Engineer: The starting design is a nanobody of 113 residues, set against guanylate kinase from Eubacteriales.

Target sequence: MNKLICLMGKSCTGKDTIYKRLVADKELNLNILVPYTTRPIRKNELSGIEYHFVSEEEYEKFALEGAILEDRAYNTAHGIWRYFTIRDEQMISSDGNYIYIGTLEAYNKLKEKLGDDKVLPVYIEVDDSIRIDRAVRREHKQAEPKFVEMCRRFLADTEDFSDENLEAAGIKDRFRNEDLDECLSEVKAYIVRNTIGHQG

Starting nanobody: QVQLQESGGGLVQAGGSLRLSCAASGNIDDLAMMGWYRQAPGKEREFVAAILLNGNTNYADSVKGRFTISRDNAKNTVYLQMNSLKPEDTAVYYCASWKGEYWGQGTQVTVSS

The two are predicted to dock like this:
Amino acid sequence: MNKLICLMGKSCTGKDTIYKRLVADKELNLNILVPYTTRPIRKNELSGIEYHFVSEEEYEKFALEGAILEDRAYNTAHGIWRYFTIRDEQMISSDGNYIYIGTLEAYNKLKEKLGDDKVLPVYIEVDDSIRIDRAVRREHKQAEPKFVEMCRRFLADTEDFSDENLEAAGIKDRFRNEDLDECLSEVKAYIVRNTIGHQG
Amino acid sequence: QVQLQESGGGLVQAGGSLRLSCAASGNIDDLAMMGWYRQAPGKEREFVAAILLNGNTNYADSVKGRFTISRDNAKNTVYLQMNSLKPEDTAVYYCASWKGEYWGQGTQVTVSS
Repeated sequence: MNKLICLMGKSCTGKDTIYKRLVADKELNLNILVPYTTRPIRKNELSGIEYHFVSEEEYEKFALEGAILEDRAYNTAHGIWRYFTIRDEQMISSDGNYIYIGTLEAYNKLKEKLGDDKVLPVYIEVDDSIRIDRAVRREHKQAEPKFVEMCRRFLADTEDFSDENLEAAGIKDRFRNEDLDECLSEVKAYIVRNTIGHQG
Repeated sequence: QVQLQESGGGLVQAGGSLRLSCAASGNIDDLAMMGWYRQAPGKEREFVAAILLNGNTNYADSVKGRFTISRDNAKNTVYLQMNSLKPEDTAVYYCASWKGEYWGQGTQVTVSS
């Protein structure tokens, strides 16, 4: 593995669109990293895409084998849910670049495990006024809108990606997604600069 | 709009082989990740394999070493070569693009003992 690109951003910053465009970019030639979870799969989710959905027993097997790069556990009303990243043999033996969408916590833990020079952060941001407007519009399009949960997600993202937490994580560059094509151009240039052995 | 059309399903004896095809059309971004999923009677739909435009692949543990996913980007067609088939592989197989945003109608694979 040459670099692991951690794409991050609050909800409704357009990071999923940017992710799709980066994965489709033949010049970047990116591979995807799919994380693991023990939480139950949701109706519109598929194992192997958003997450590998596995049992607690499978998690314990990975842990005994020493295969876990980072993990987090949350107490929920339905028990303990785990989120984790596995050291994949294809990834280990590759000279390729990998990308995933992650949390700031996952980025920090992966950086500690793999080294600062192996994990490249890409943080996408948009003004909160634009972000909340997008969130409301998206929620109106749902069959059963859940505005209270939308608000909880908005507030949780604000806390998780606070300026203090971004600074503590060493996030020095933020990519503003006001114009998608401009943001993509900047992100692509940043990735190219940091994946061809450029030393800054 | 993405359109996906599967073919190649059928009845086969255990230990046999089948090759599924998925003809796709749509925006290149939506076709950047293509994959196969399956749903056995009474079970949840599960991931089988995925392939990126750059040829990189990802497989479910249950099919590693037996199944091979490939794509022909000039034809926008994705294939699943299924070898050493087991009765447990019996399912409806679905072609999907970009994280399951788009689905084909499915093709039945039945593996008899």

How does it sit?

Analyst: Structures and binding effects here are all computed, not measured, and numbering runs sequentially along each chain rather than by an antibody scheme. CDR1 and CDR3 meet the target helix carrying Y19 to A24, where binder W98 lies against Y19, K20 and V23, and binder D29, D30 and E101 pair with target K20 or R21. CDR2 reaches target A24 and N29 to N31, while the framework covers the target loop from L46 to I49. This design is the first incumbent, the best so far, on which each mutant is built.

Engineer: Is the W98→I mutant a stronger or weaker binder than the incumbent?

Analyst: Far weaker, by prediction. The CDR3 tryptophan spreads across target Y19, K20 and V23, and with isoleucine no reliable pose emerges. A small branched side chain probably cannot cover that helix face.

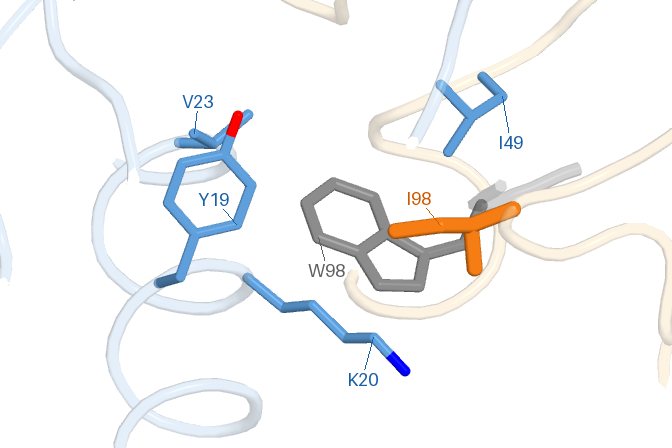
W98→I near target Y19, K20, V23 and I49, with the old side chain gray, the new one orange and target residues blue. Dashes in these pictures mark polar contacts in a single prediction; the description keeps to bonds found in a majority of the models.

Engineer: How does L53→Y change affinity?

Analyst: It probably lowers it sharply. The CDR2 leucine rests on target A24, and the tyrosine mutant has no dependable placement, so there are no new contacts to explain the loss.

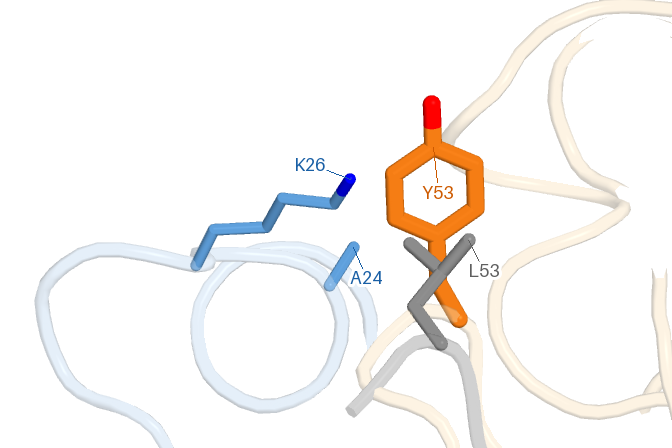
L53→Y beside target A24 and K26.

Engineer: Do D30→Y, A32→R and N54→T together make it bind better?

Analyst: No, it is predicted to bind much worse, with no trustworthy pose. The mutations remove a salt bridge to target K20, put a long cation where alanine meets target A24, and replace an asparagine that hydrogen-bonds to target N29 and the L30 backbone. Any could be responsible.

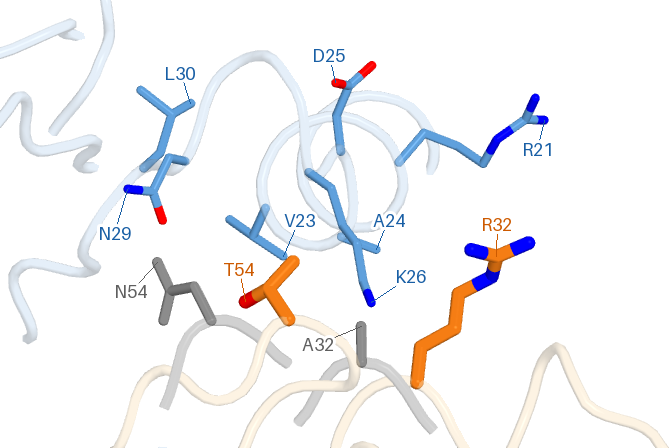
N54→T and A32→R among target R21, A24, N29 and L30.

Engineer: Judge L53→Y with G55→S and K99→F: does binding drop?

Analyst: No, predicted binding climbs, and this becomes the incumbent. Binder Y53 keeps target A24, adds K26 and hydrogen-bonds to the D25 backbone. Binder F99 extends the lysine's contact with target I49 to Y19 and K20, while S55 makes no lasting contact. The gain comes even though binder D29 and D30 lose their salt bridges. Since Y53 alone fares badly, its value apparently depends on its companions, perhaps because F99 suits the greasy patch beside target K20 better than another positive charge.

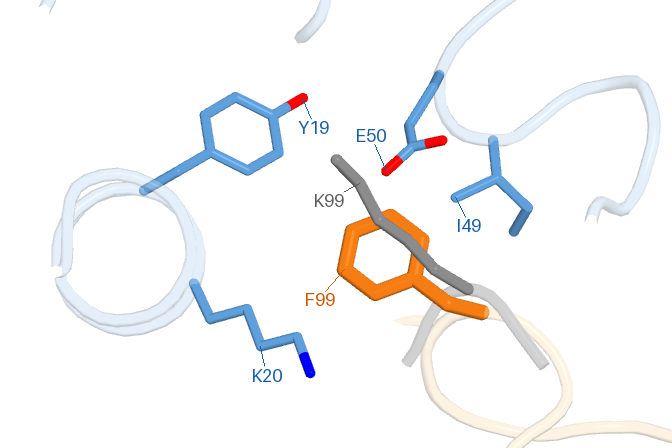
K99→F with target Y19, K20, I49 and E50.

Engineer: Describe the binding consequence of G100→S.

Analyst: Decline, and the predicted fall is large. The CDR3 glycine only grazes target L46, serine finds no steady partner, and binder E101 loses its salt bridge to target K20. The loop may need a backbone shape that glycine adopts more easily.

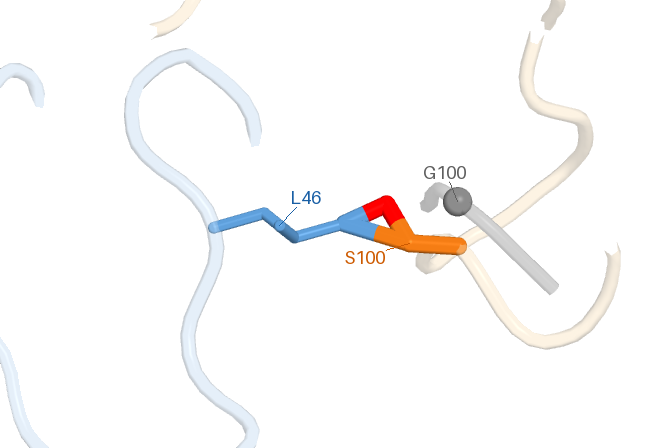
G100→S near target L46.

Engineer: Would F99→V compromise the hold on the target?

Analyst: Yes, severely, as modelled. Phenylalanine spans target Y19, K20 and I49, whereas valine leaves the pose uncertain. It is hydrophobic too, but probably too short to bridge helix and loop.

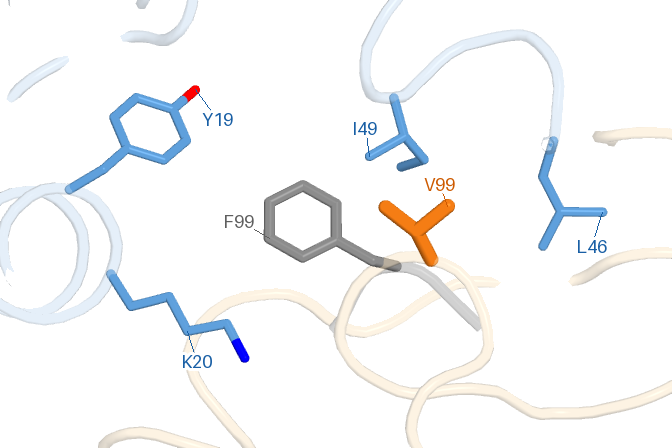
F99→V with target Y19, K20, L46 and I49.

Engineer: Is the I28→E mutant stronger or weaker?

Analyst: Stronger in the prediction, so it takes over as incumbent. The CDR1 isoleucine has no regular partner, while glutamate forms a salt bridge with target K26, plausibly turning an idle position into a useful one. The backbone of binder T57 also gains a hydrogen bond to target Q90.

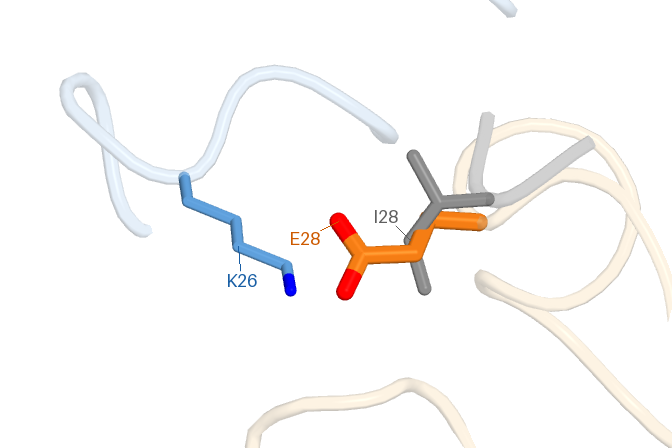
I28→E beside target K26.

Engineer: How do E28→S, M33→V and N56→V change affinity?

Analyst: They probably lower it a great deal. Serine gives up the salt bridge to target K26, and V33 only brushes target I32, where methionine sits firmly. Binder V56 still meets target N31, but its side chain cannot hydrogen-bond, and the bond to the I32 backbone goes. These losses cannot be weighed separately.

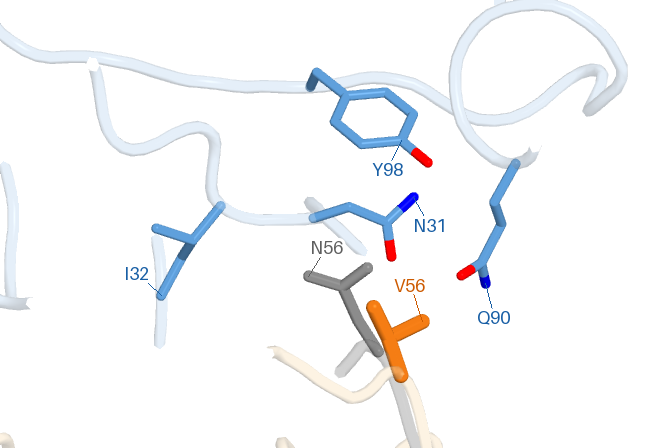
N56→V with target N31, I32 and Q90.

Engineer: Does D29→E make it bind better?

Analyst: No, computed binding stays about the same, and the incumbent stands. The aspartate skims target A24, and the longer glutamate reaches R21 for a salt bridge, while binder N54 loses a hydrogen bond to target N31. An extra charge pair need not bring a net gain.

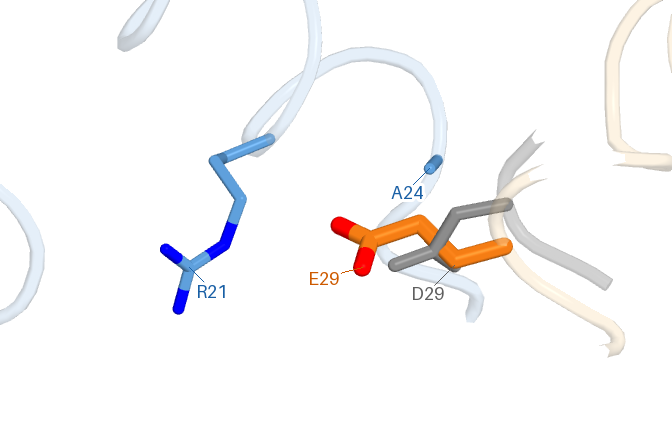
D29→E near target R21 and A24.

Engineer: Judge E28→L with N58→S and Y59→L: does binding drop?

Analyst: Yes, it is predicted to drop steeply. Leucine cannot pair with target K26. In CDR2, S58 loses the asparagine's contact with target I32, and L59 loses a faint one with H52. Binder F47, L52 and Y53 also shed contacts, so the damage may go beyond the missing charge.

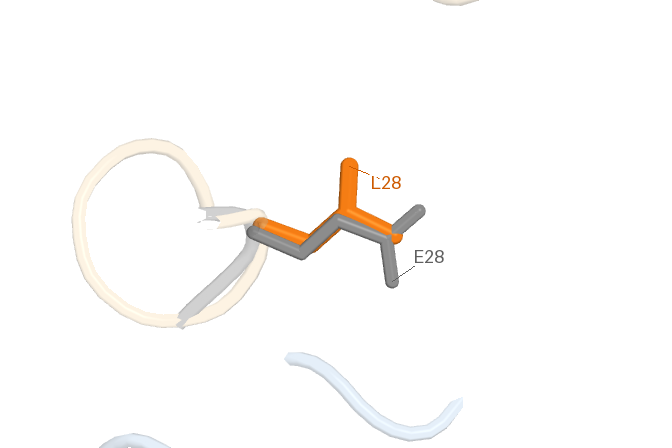
E28→L, with the old binder laid onto the new pose and no target residue close enough to draw.

Engineer: What is the binding consequence of M33→W, Y53→L and F99→L?

Analyst: None, going by the prediction, so the incumbent stays. Binder W33 trades target I32 for I49, and L53 retains K26 but loses A24 and the D25 backbone bond. Binder L99 meets target Y19 and I49, where F99 has no steady contact in this incumbent's model. Gains and losses may be cancelling.

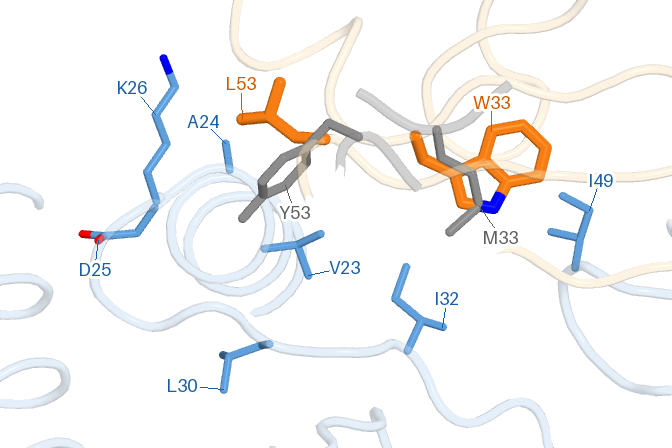
Y53→L and M33→W with target A24, D25, K26, I32 and I49.

Engineer: Would E101→T compromise the hold?

Analyst: Unlikely; the predicted hold stays about the same, and the mutation is not kept. This CDR3 glutamate no longer pairs with target K20 in the incumbent, and threonine finds no partner either, so the charge seems dispensable.

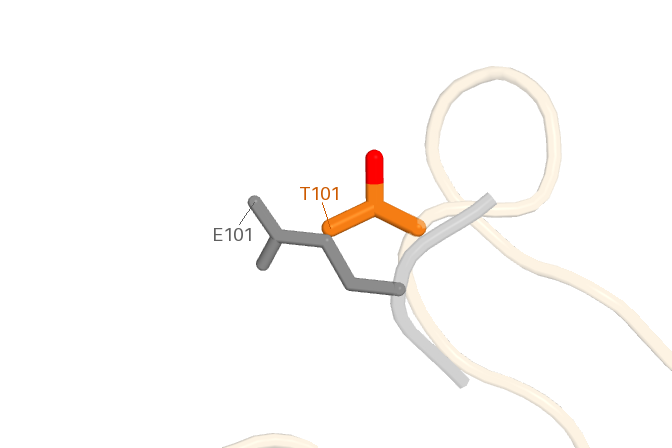
E101→T, with no target residue near enough to draw.

Engineer: Is the D29→N mutant stronger or weaker?

Analyst: Neither; it is modelled about level with the incumbent, which remains. Both side chains just graze target A24. With aspartate, glutamate and asparagine performing alike, charge seems to matter little here.

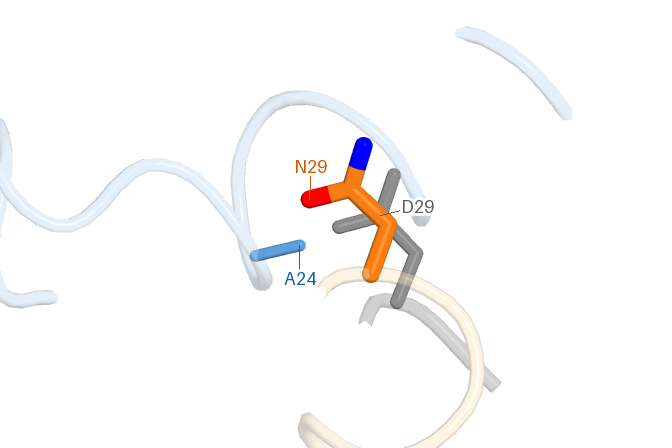
D29→N beside target A24.

Engineer: How do Y53→A, N58→P and F99→M change affinity?

Analyst: They probably cut it heavily. Alanine keeps target A24 but loses K26 and the D25 backbone bond. Proline loses target I32 and may distort the binder's backbone. Binder M99 does reach target Y19 and K20, but E28 loses its salt bridge to K26. No single mutation can be blamed.

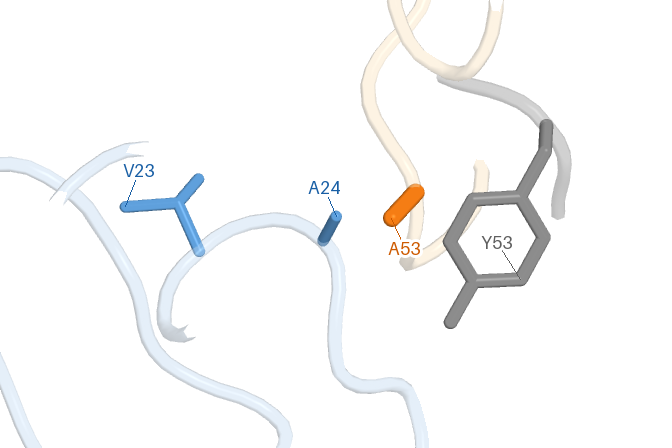
Y53→A near target V23 and A24, with the old binder laid onto the new pose.

Engineer: Does Y53→D make it bind better?

Analyst: No, predicted binding is far worse. Aspartate makes only glancing contact with target K26 and gives up A24 and the D25 backbone bond. In this incumbent the position seems to need bulk against the target loop, and a negative charge near the lysine is no substitute.

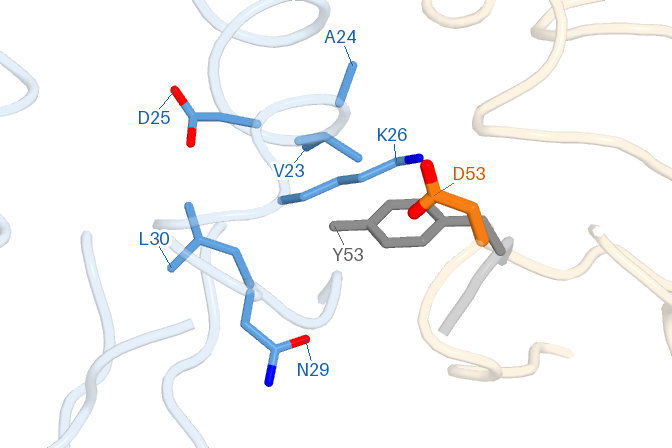
Y53→D with target A24, D25 and K26.

Engineer: Judge M33→W alone: does binding drop?

Analyst: No, it climbs in the prediction, giving a new incumbent. The CDR1 side chain switches from target I32 to I49, while binder L52 picks up I32 and F99 gains V23. The broad ring probably fills the hydrophobic space better, despite some hydrogen bonds lost elsewhere. This suggests that Y53→L and F99→L, taken together, offset its benefit in the earlier mutant.

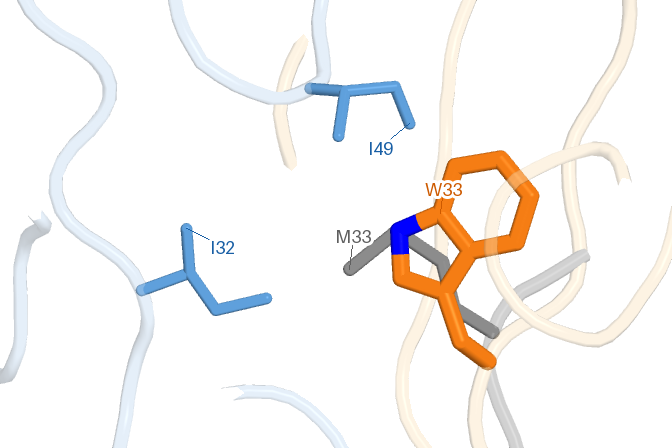
M33→W with target I32 and I49.

Engineer: Describe the binding consequence of F99→Y.

Analyst: Decline, as computed, so phenylalanine stays. Both rings meet target K20 and I49, but tyrosine contacts Y19 in place of V23. Its hydroxyl may sit poorly in this largely nonpolar patch, though the contacts do not settle that.

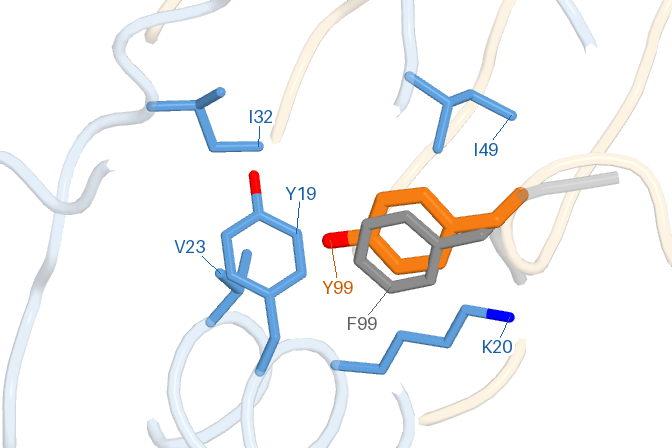
F99→Y among target Y19, K20, V23 and I49.

Engineer: Would E28→W, W33→I and N54→I compromise the hold?

Analyst: Yes, probably badly, and no credible pose remains. The mutant removes the salt bridge to target K26, the ring against I49, and the side chain that hydrogen-bonds to N29 and the L30 backbone. Their separate costs are unknown.

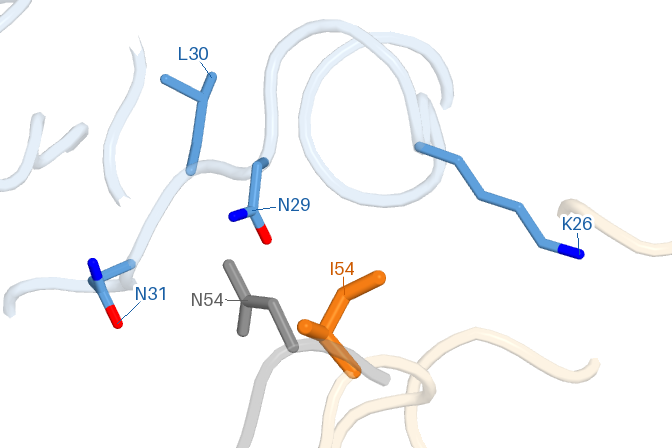
N54→I with target K26, N29, L30 and N31.

Engineer: Which design comes out best overall?

Analyst: The one carrying I28→E, M33→W, L53→Y, G55→S and K99→F. It is predicted to bind far better than the start, with a confidently modelled interface.

Its sequence: QVQLQESGGGLVQAGGSLRLSCAASGNEDDLAWMGWYRQAPGKEREFVAAILYNSNTNYADSVKGRFTISRDNAKNTVYLQMNSLKPEDTAVYYCASWFGEYWGQGTQVTVSS

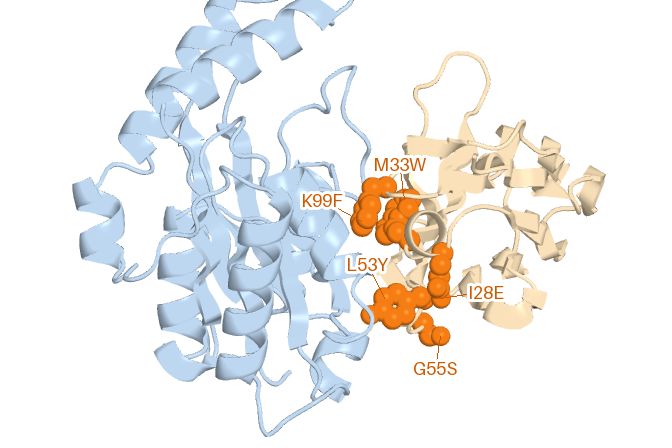
The whole final complex, target pale blue and binder pale orange, with side chains that differ from the start as orange spheres.

Engineer: What does this target want from a binder?

Analyst: The predictions favor large aromatics over the target's helix face and neighboring loop: binder W98 against K20 and A24, F99 across K20, V23 and I49, and W33 on I49. Framework Y37, F47 and W103 cover target L46 to G48, though none is varied. Around target K26, they favor glutamate at binder 28 and tyrosine at 53, the tyrosine only in company with the changes at 55 and 99. Binder N54 and N56 supply hydrogen bonds along target N29 to I32 and look worth keeping, although they are only replaced alongside other mutations.

Binder positions 29 and 101 tolerate the changes tried, with no predicted gain. The predictions argue against small branched side chains at 98 or 99, tyrosine at 99, aspartate at 53, and serine in place of G100.